# Mutating a minibinder against peptide deformylase

The target was bacterial peptide deformylase, the enzyme that removes the formyl group from newly made proteins. The site spanned helices, strands and loops, mixing hydrophobic side chains with many acidic ones.

Target sequence: MAIRKIRTDGDPILRKKSKNVSNFNDRLKILIDDMYETMDVAYGVGLAAPQVGILKRLIVIDNRDEEDGKRFYMINPEIFEKEGEEVSMEGCLSVPGKQGTVKRAKDIKVKYNDIDGNEKIMEAEDFLARIIQHEVDHLDGVLYTDKAIEMYEAESEE

Starting binder, a helical design of 72 residues: NPMTPEERVRDLEERLALMQKIYDDLERGFAREKGKGASPPVTYYFEEDIRFAARVIRMFKRQIREVRAEMQ

The two are predicted to dock like this:
């Protein structure tokens, strides 16, 4: 388990399309664990593989709470239903020092693979739906800044 | 054509109203997640976004006061 370097805006890898995963193997499991650790150290709630320099269709999300929340991964995620809309703030580990307002679907259905290659479906709403949409965009080389209604600089603490 | 002061105030007020709605929605979402026992990093996500939204709201309010002072 290792911390990986988070790539930042300006790095061309963030604009490339990630490839479907067809080999569900131990290397993929190691990558998932590395992405979890990288996200944790950065205090992130989501991370996509291209953000750590790997062009695979893989995202990880931290949805922990005291009862049954946990970090989870999605291999080959595909959002196939979207309903509603909501505008809220977004920031990105790959775009430090900025936040922006982005319109997203309020409710989504996403299908994905688990580590054994089985298809799963998740329904997500509100902030979880927002995070999943944000991370899936990364797999297509799309940053939230492309979709922002308005961008704001973080107020300088310096 | 540059905006008139009246148009600038209206534009700022619309942007303020949107950010106020975002702030209010984040506060409700945070309360909901805390009710479920949310822990870091979920709580940090909401706290940071709420703090950021609050700063933007203060910025818009200041800009509106400045434009209105120019109209005197």
């Amino acid at each position: 388990m290792a911390i990986r370097k988070i790539r930042t805006d300006g790095d061309p890898i963030l604009r490339k399309k990630s490839k479907n995963v067809s080999n569900f193997n131990d290397r993929l499991k190691i990558l998932i664990d590395d992405m979890y650790e990288t996200m944790d150290v950065a205090y992130g709630v989501g991370l996509a593989a291209p953000q750590v320099g790997i062009l695979k269709r893989l995202i990880v999300i931290d949805n922990r709470d005291e009862e049954d929340g946990k970090r989870f991964y999605m291999i080959n995620p595909e959002i196939f239903e979207k309903e509603g809309e909501e505008v809220s703030m977004e920031g990105c580990l790959s775009v430090p020092g900025k936040q922006g307002t982005v319109k997203r679907a309020k409710d989504i259905k996403v299908k994905y693979n688990d580590i054994d290659g089985n298809e799963k479906i998740m329904e997500a709403e509100d902030f979880l739906a927002r995070i999943i949409q944000h991370e899936v965009d990364h797999l297509d080389g799309v940053l939230y800044t492309d979709k922002a209604i308005e961008m704001y600089e973080a107020e300088s603490e310096e | 054509n540059p905006m008139t002061p009246e148009e600038r105030v209206r534009d700022l007020e619309e942007r303020l109203a949107l950010m106020q709605k975002i702030y209010d929605d984040l506060e409700r979402g945070f309360a909901r997640e805390k009710g479920k026992g949310a822990s870091p990093p979920v709580t940090y996500y909401f706290e940071e976004d709420i703090r950021f939204a609050a700063r933007v709201i203060r910025m818009f309010k200041r800009q509106i006061r400045e434009v209105r002072a120019e109209m005197q």

All structures and binding effects here were computed, and none of the binders was made or measured. Each round mutated the baseline, meaning the best binder so far.

1. M19G+E48I+R55E replaced Met19, which lay against target Met89 and Tyr152; Glu48, which grazed target Gln99; and Arg55, salt-bridged to target Glu155. In silico, affinity declined steeply relative to the baseline. No reliable complex emerged; lost packing and charge repulsion may both have contributed.

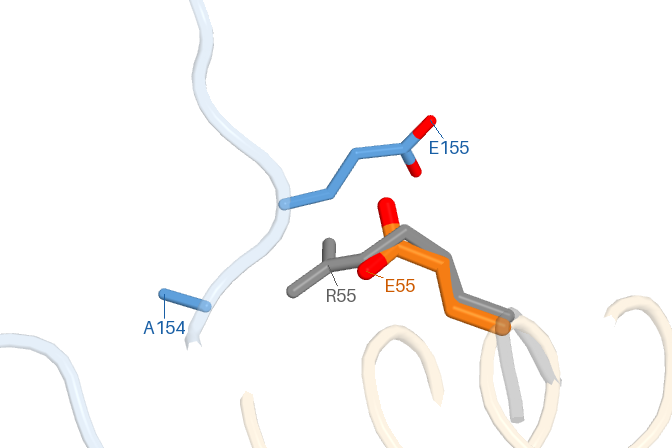
R55E overlaid on the baseline pose near target Ala154 and Glu155, with the old side chain gray, the new orange and target residues blue. Only one of the repeated predictions is pictured each time, with dashes for its possible hydrogen bonds; the text follows the consensus of the predictions, so the two can differ.

2. R32N+K36L+R55N replaced two arginines paired with target Asp126 and Glu155, and a lysine skimming the target's acidic Asp65–Glu67 loop. Modelled with the target, the variant seemed a weaker binder. Both salt bridges vanished, probably outweighing a new contact between binder Met59 and target Tyr152.

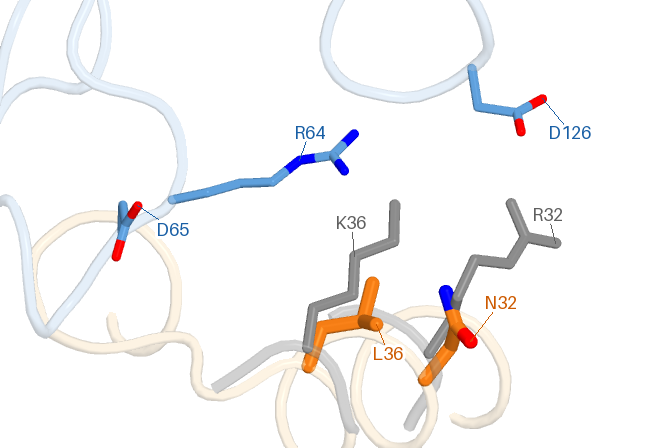
K36L and R32N with target Arg64, Asp65 and Asp126.

3. I22N+L26H+F52I changed Ile22, resting on target Val87, Ser88 and Thr101; Leu26, brushing target Ser88 and Met89; and Phe52, set among target Met89, Gln99 and Tyr152–Ala154. The variant was expected to bind far less tightly. It could not be placed reliably, perhaps because polar groups disrupted a hydrophobic face.

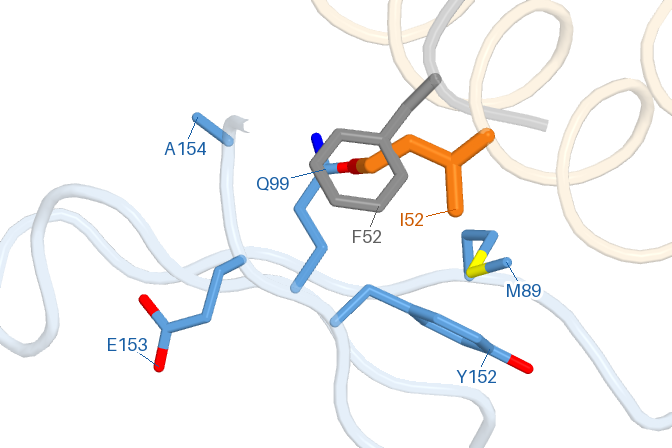
F52I with target Met89, Gln99 and Tyr152.

4. L26M+G37W+E48M altered the marginal contacts Leu26 and Glu48, along with Gly37, whose backbone hydrogen-bonded to that of target Glu66. Of the two designs, the baseline was by far the better predicted binder. The variant found no convincing pose; tryptophan may have distorted the binder's loop.

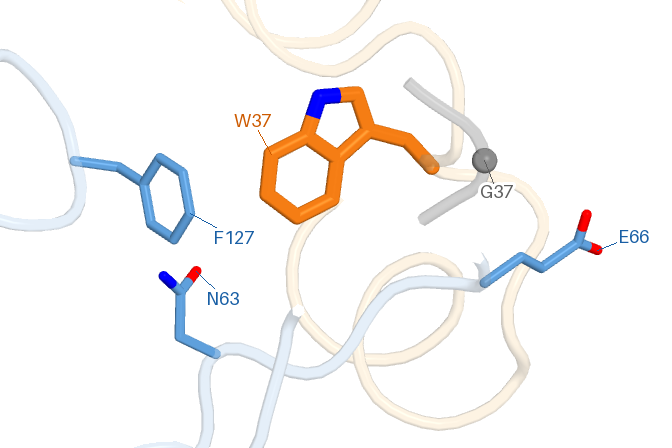
G37W overlaid on the baseline pose, with target Asn63, Glu66 and Phe127.

5. K36Y+V42T+Y45L replaced Lys36, beside the acidic target loop; Val42, against target Asn63 and Phe127; and Tyr45, against target Val45 and Phe127. Once these mutations were introduced, predicted binding became much weaker. The pose was uncertain, possibly through poorer hydrophobic cover of target Phe127.

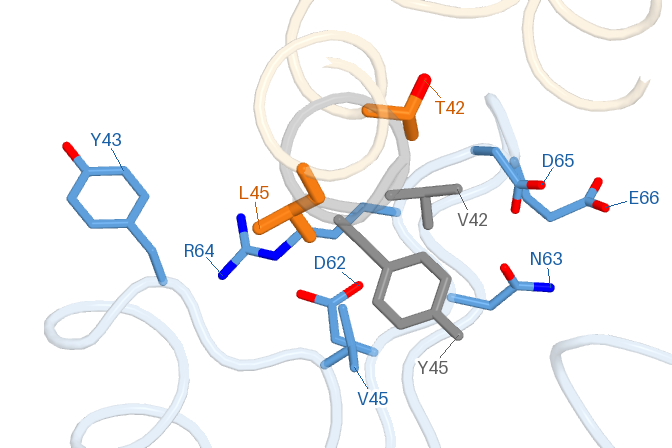
V42T and Y45L with target Tyr43, Val45 and Asp62–Glu66.

6. P41N+V42I+D49N changed Pro41, touching target Gly44, Val45 and Asp62; Val42, touching target Asn63 and Phe127; and Asp49, touching target Met89. Computed affinity improved, and the variant became the baseline. Asn41 hydrogen-bonded to the target backbone at Asp40 and Gly44, which proline could not do, while Ile42 and Asn49 kept their predecessors' partners. Binder Ser39 also bonded to target Asp62. The added hydrogen bonds plausibly helped, though no mutation was isolated.

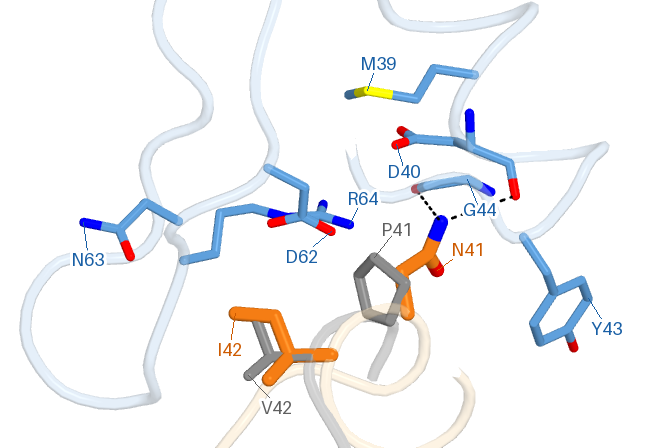
P41N and V42I with target Asp40, Tyr43, Gly44 and Asn63.

7. R15K+E33G+F52Y replaced Arg15, paired with target Glu150; Glu33, against target Phe127; and Phe52, on the target's Met89–Tyr152 patch. In the modelled complex, binding appeared weaker. Lys15 kept the salt bridge, but Gly33 left target Phe127 and Tyr52 left target Met89 and Tyr152, suggesting that lost packing mattered.

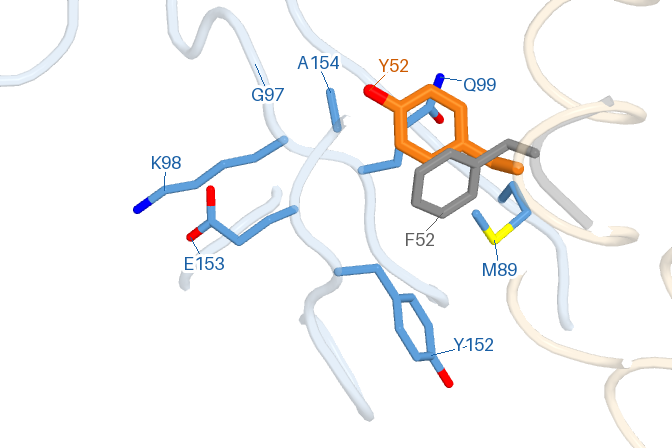
F52Y with target Met89, Gln99, Tyr152 and Ala154.

8. I22L+R32N changed Ile22, on target Val87 and Ser88, and Arg32, paired with target Asp126. The binder was expected to hold much less tightly. Leu22 shifted toward target Met89, binder Leu18 lost target Val87, and the salt bridge disappeared. Either altered packing or lost charge could have been responsible.

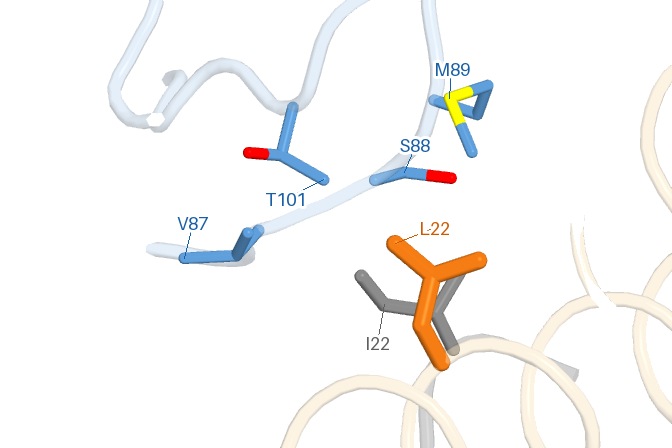
I22L with target Val87, Ser88, Met89 and Thr101.

9. L18F+D25G+Y45N replaced Leu18, on target Val87; Asp25, near the like charge of target Glu86; and Tyr45, on target Val45 and Phe127. Between baseline and variant, the prediction strongly favored the baseline. The binder shifted, and although Phe18 reached target Thr101, Asn45 lacked the Phe127 contact. Glycine may also have loosened the helix.

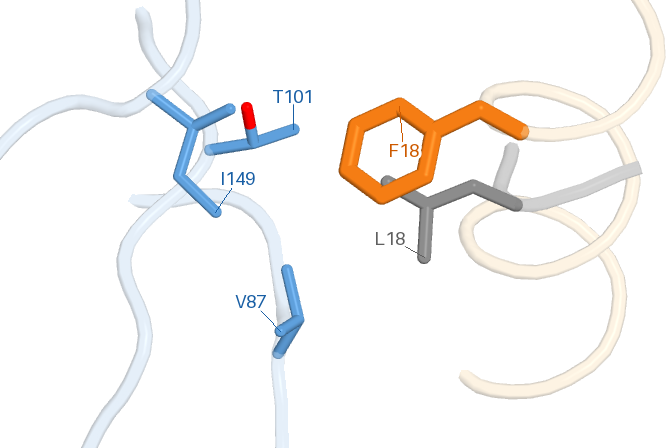
L18F with target Val87, Thr101 and Ile149.

10. M19H+Y45V+R55W changed Met19, on target Met89 and Tyr152; Tyr45, on target Val45 and Phe127; and Arg55, now bonded to the target backbone at Glu153 and Ala154. With these in place, predicted binding became far weaker. Trp55 lay against target Tyr152 and Ala154, but the other two positions lost their partners, probably undermining both helices' grip.

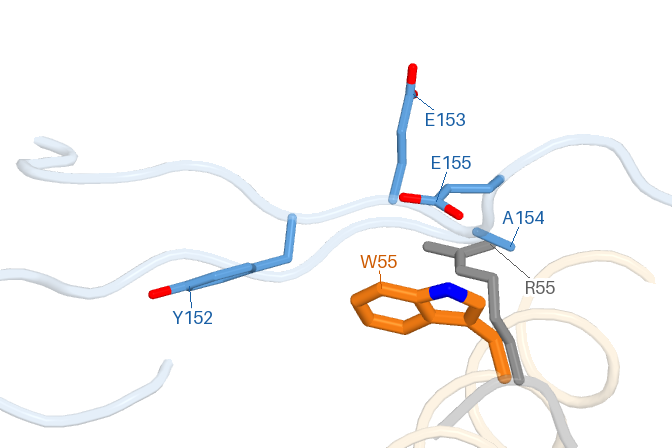
R55W, with the old binder overlaid on the new pose, near target Tyr152–Glu155.

11. D25K+S39A+N49D replaced Asp25, near target Glu86; Ser39, hydrogen-bonded to target Asp62; and Asn49, on target Met89. In silico, affinity fell sharply. No dependable pose remained to explain why, although losing the serine hydroxyl may have outweighed any relief of repulsion.

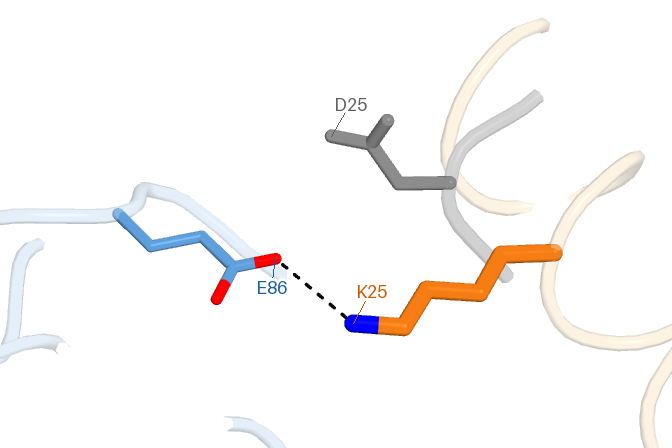
D25K with target Glu86.

12. E33L+A38Q+I42N changed Glu33, on target Phe127; Ala38, without a stable partner; and Ile42, on target Asn63 and Phe127. The modelled variant seemed a weaker binder. Gln38 reached target Arg64, but Leu33 and Asn42 made only glancing contacts, again pointing to lost packing on target Phe127.

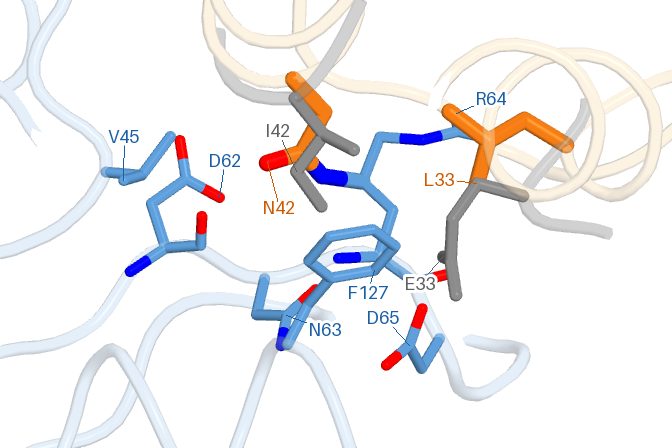
I42N and E33L with target Val45, Asp62–Asp65 and Phe127.

13. I22V+F52M+Q63R replaced Ile22, on target Val87 and Ser88; Phe52, on the target's Met89–Tyr152 patch; and Gln63, which had no lasting target contact. The variant was expected to bind more tightly and was carried forward. Val22 and Met52 kept nearly the same partners, Arg63 stayed unengaged, and binder Asn49 gained a hydrogen bond to the backbone of target Met89. Slimmer side chains perhaps allowed closer seating.

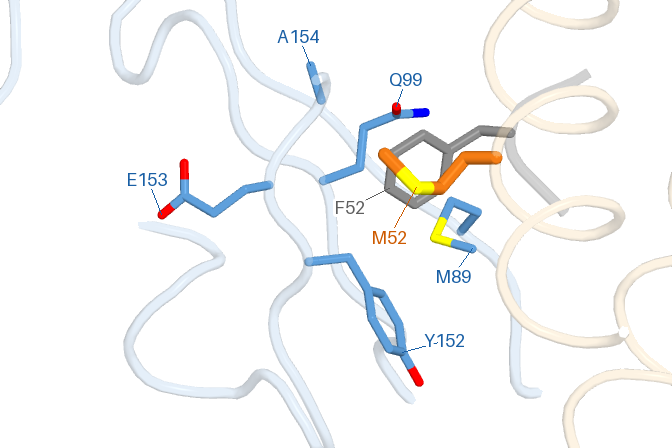
F52M with target Met89, Gln99 and Tyr152–Ala154.

14. E33F+Y44H changed Glu33, by now only grazing target Phe127, and Tyr44, against target Tyr43. Of the two designs, the variant was the better predicted binder and became the baseline. Phe33 settled on target Phe127, His44 retained target Tyr43, and binder Tyr45 reached target Ile131. Pairing two aromatic rings was a plausible benefit, though His44 may have contributed.

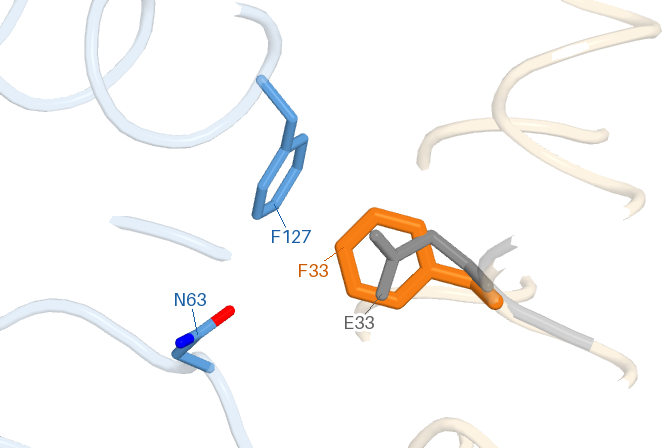
E33F with target Asn63 and Phe127.

15. R15K+N41G+N49W replaced Arg15, paired with target Glu150; Asn41, bonded to the target backbone at Met39, Asp40 and Gly44; and Asn49, bonded to target Met89 and Gln99. Once mutated, the binder was predicted to be much weaker. Lys15 preserved the salt bridge and Trp49 spread onto target Glu90 and Gly91, but both asparagines' hydrogen bonds disappeared, the likely cause.

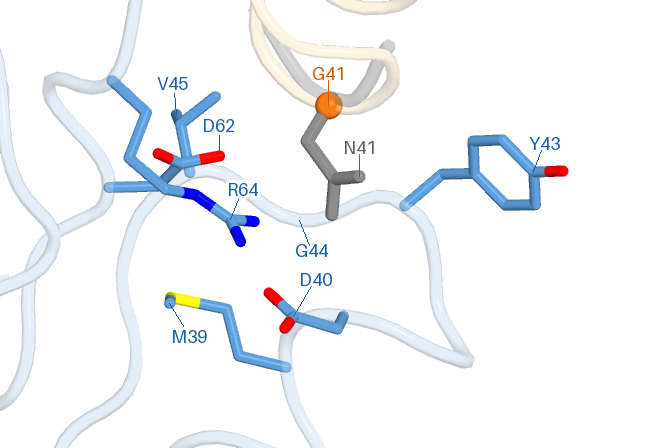
N41G with target Met39, Asp40, Tyr43 and Gly44.

16. V22L+E48D+R55D changed Val22, on target Val87 and Ser88; Glu48, whose backbone bonded to target Gln99; and Arg55, bonded to the target backbone at Ala154 and Glu155. Computed affinity declined. Leu22 added target Met89, but Asp48 lost its bond and Asp55 disengaged, plausibly repelled by the target's acidic tail.

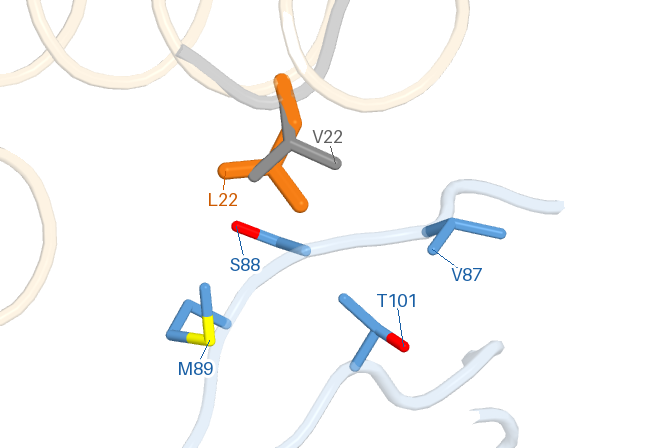
V22L with target Val87, Ser88, Met89 and Thr101.

17. K36A+N49M+M52F replaced Lys36, lying along target Asp65–Glu67; Asn49, bonded to target Met89 and Gln99; and Met52, on the target's Met89–Tyr152 patch. Modelled in complex, the variant appeared weaker. Ala36 retained only target Asp65, Met49 packed without hydrogen bonding, and Phe52 missed target Met89. Any of these losses could have contributed.

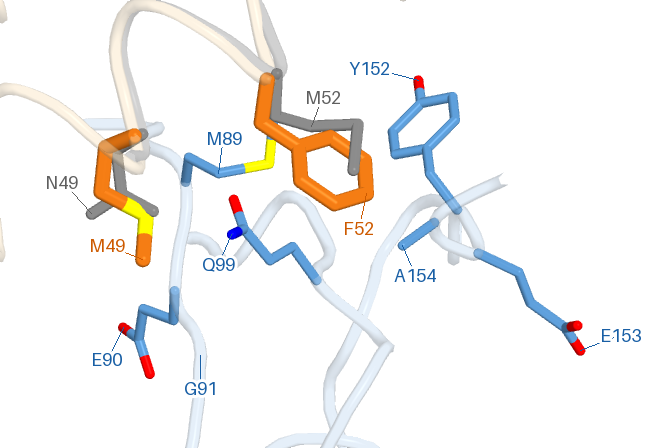
M52F and N49M with target Met89, Glu90, Gln99 and Tyr152.

The best design came from round 14. It carried I22V+E33F+P41N+V42I+Y44H+D49N+F52M+Q63R and was predicted to bind far better than the starting binder, with a confidently modelled interface.

Final sequence: NPMTPEERVRDLEERLALMQKVYDDLERGFARFKGKGASPNITHYFEENIRMAARVIRMFKRRIREVRAEMQ

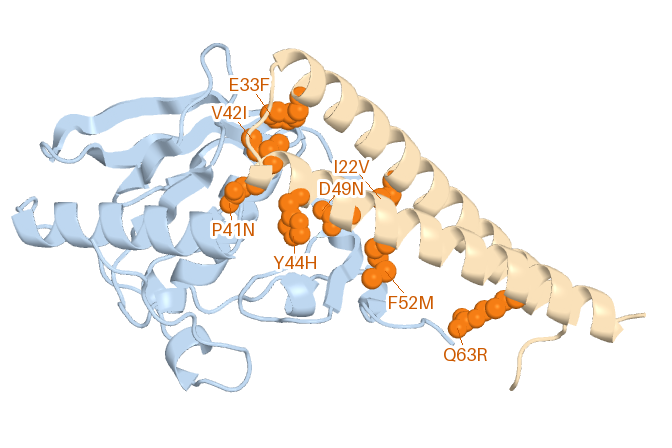
The final complex, with the target pale blue, the binder pale orange and side chains differing from the start as orange spheres.

Because mutations always came in groups, the target's preferences at single positions remained inferences. The predictions favored hydrophobic cover of two patches: binder Phe33, Tyr45 and Phe46 around target Phe127, and binder Leu18, Met19, Val22, Met52 and Val56 across target Val87, Met89 and Tyr152. They also favored a branched hydrophobic residue at binder position 42, small hydrogen-bonding side chains at 39, 41 and 49, and positive charges at 15, 36 and 55, facing acidic parts of the target. They argued against mutation sets that put leucine or asparagine at binder position 22, removed the ring at 45, replaced Met19, Asn41, Asn49 or Arg55, or crowded the loop at Gly37.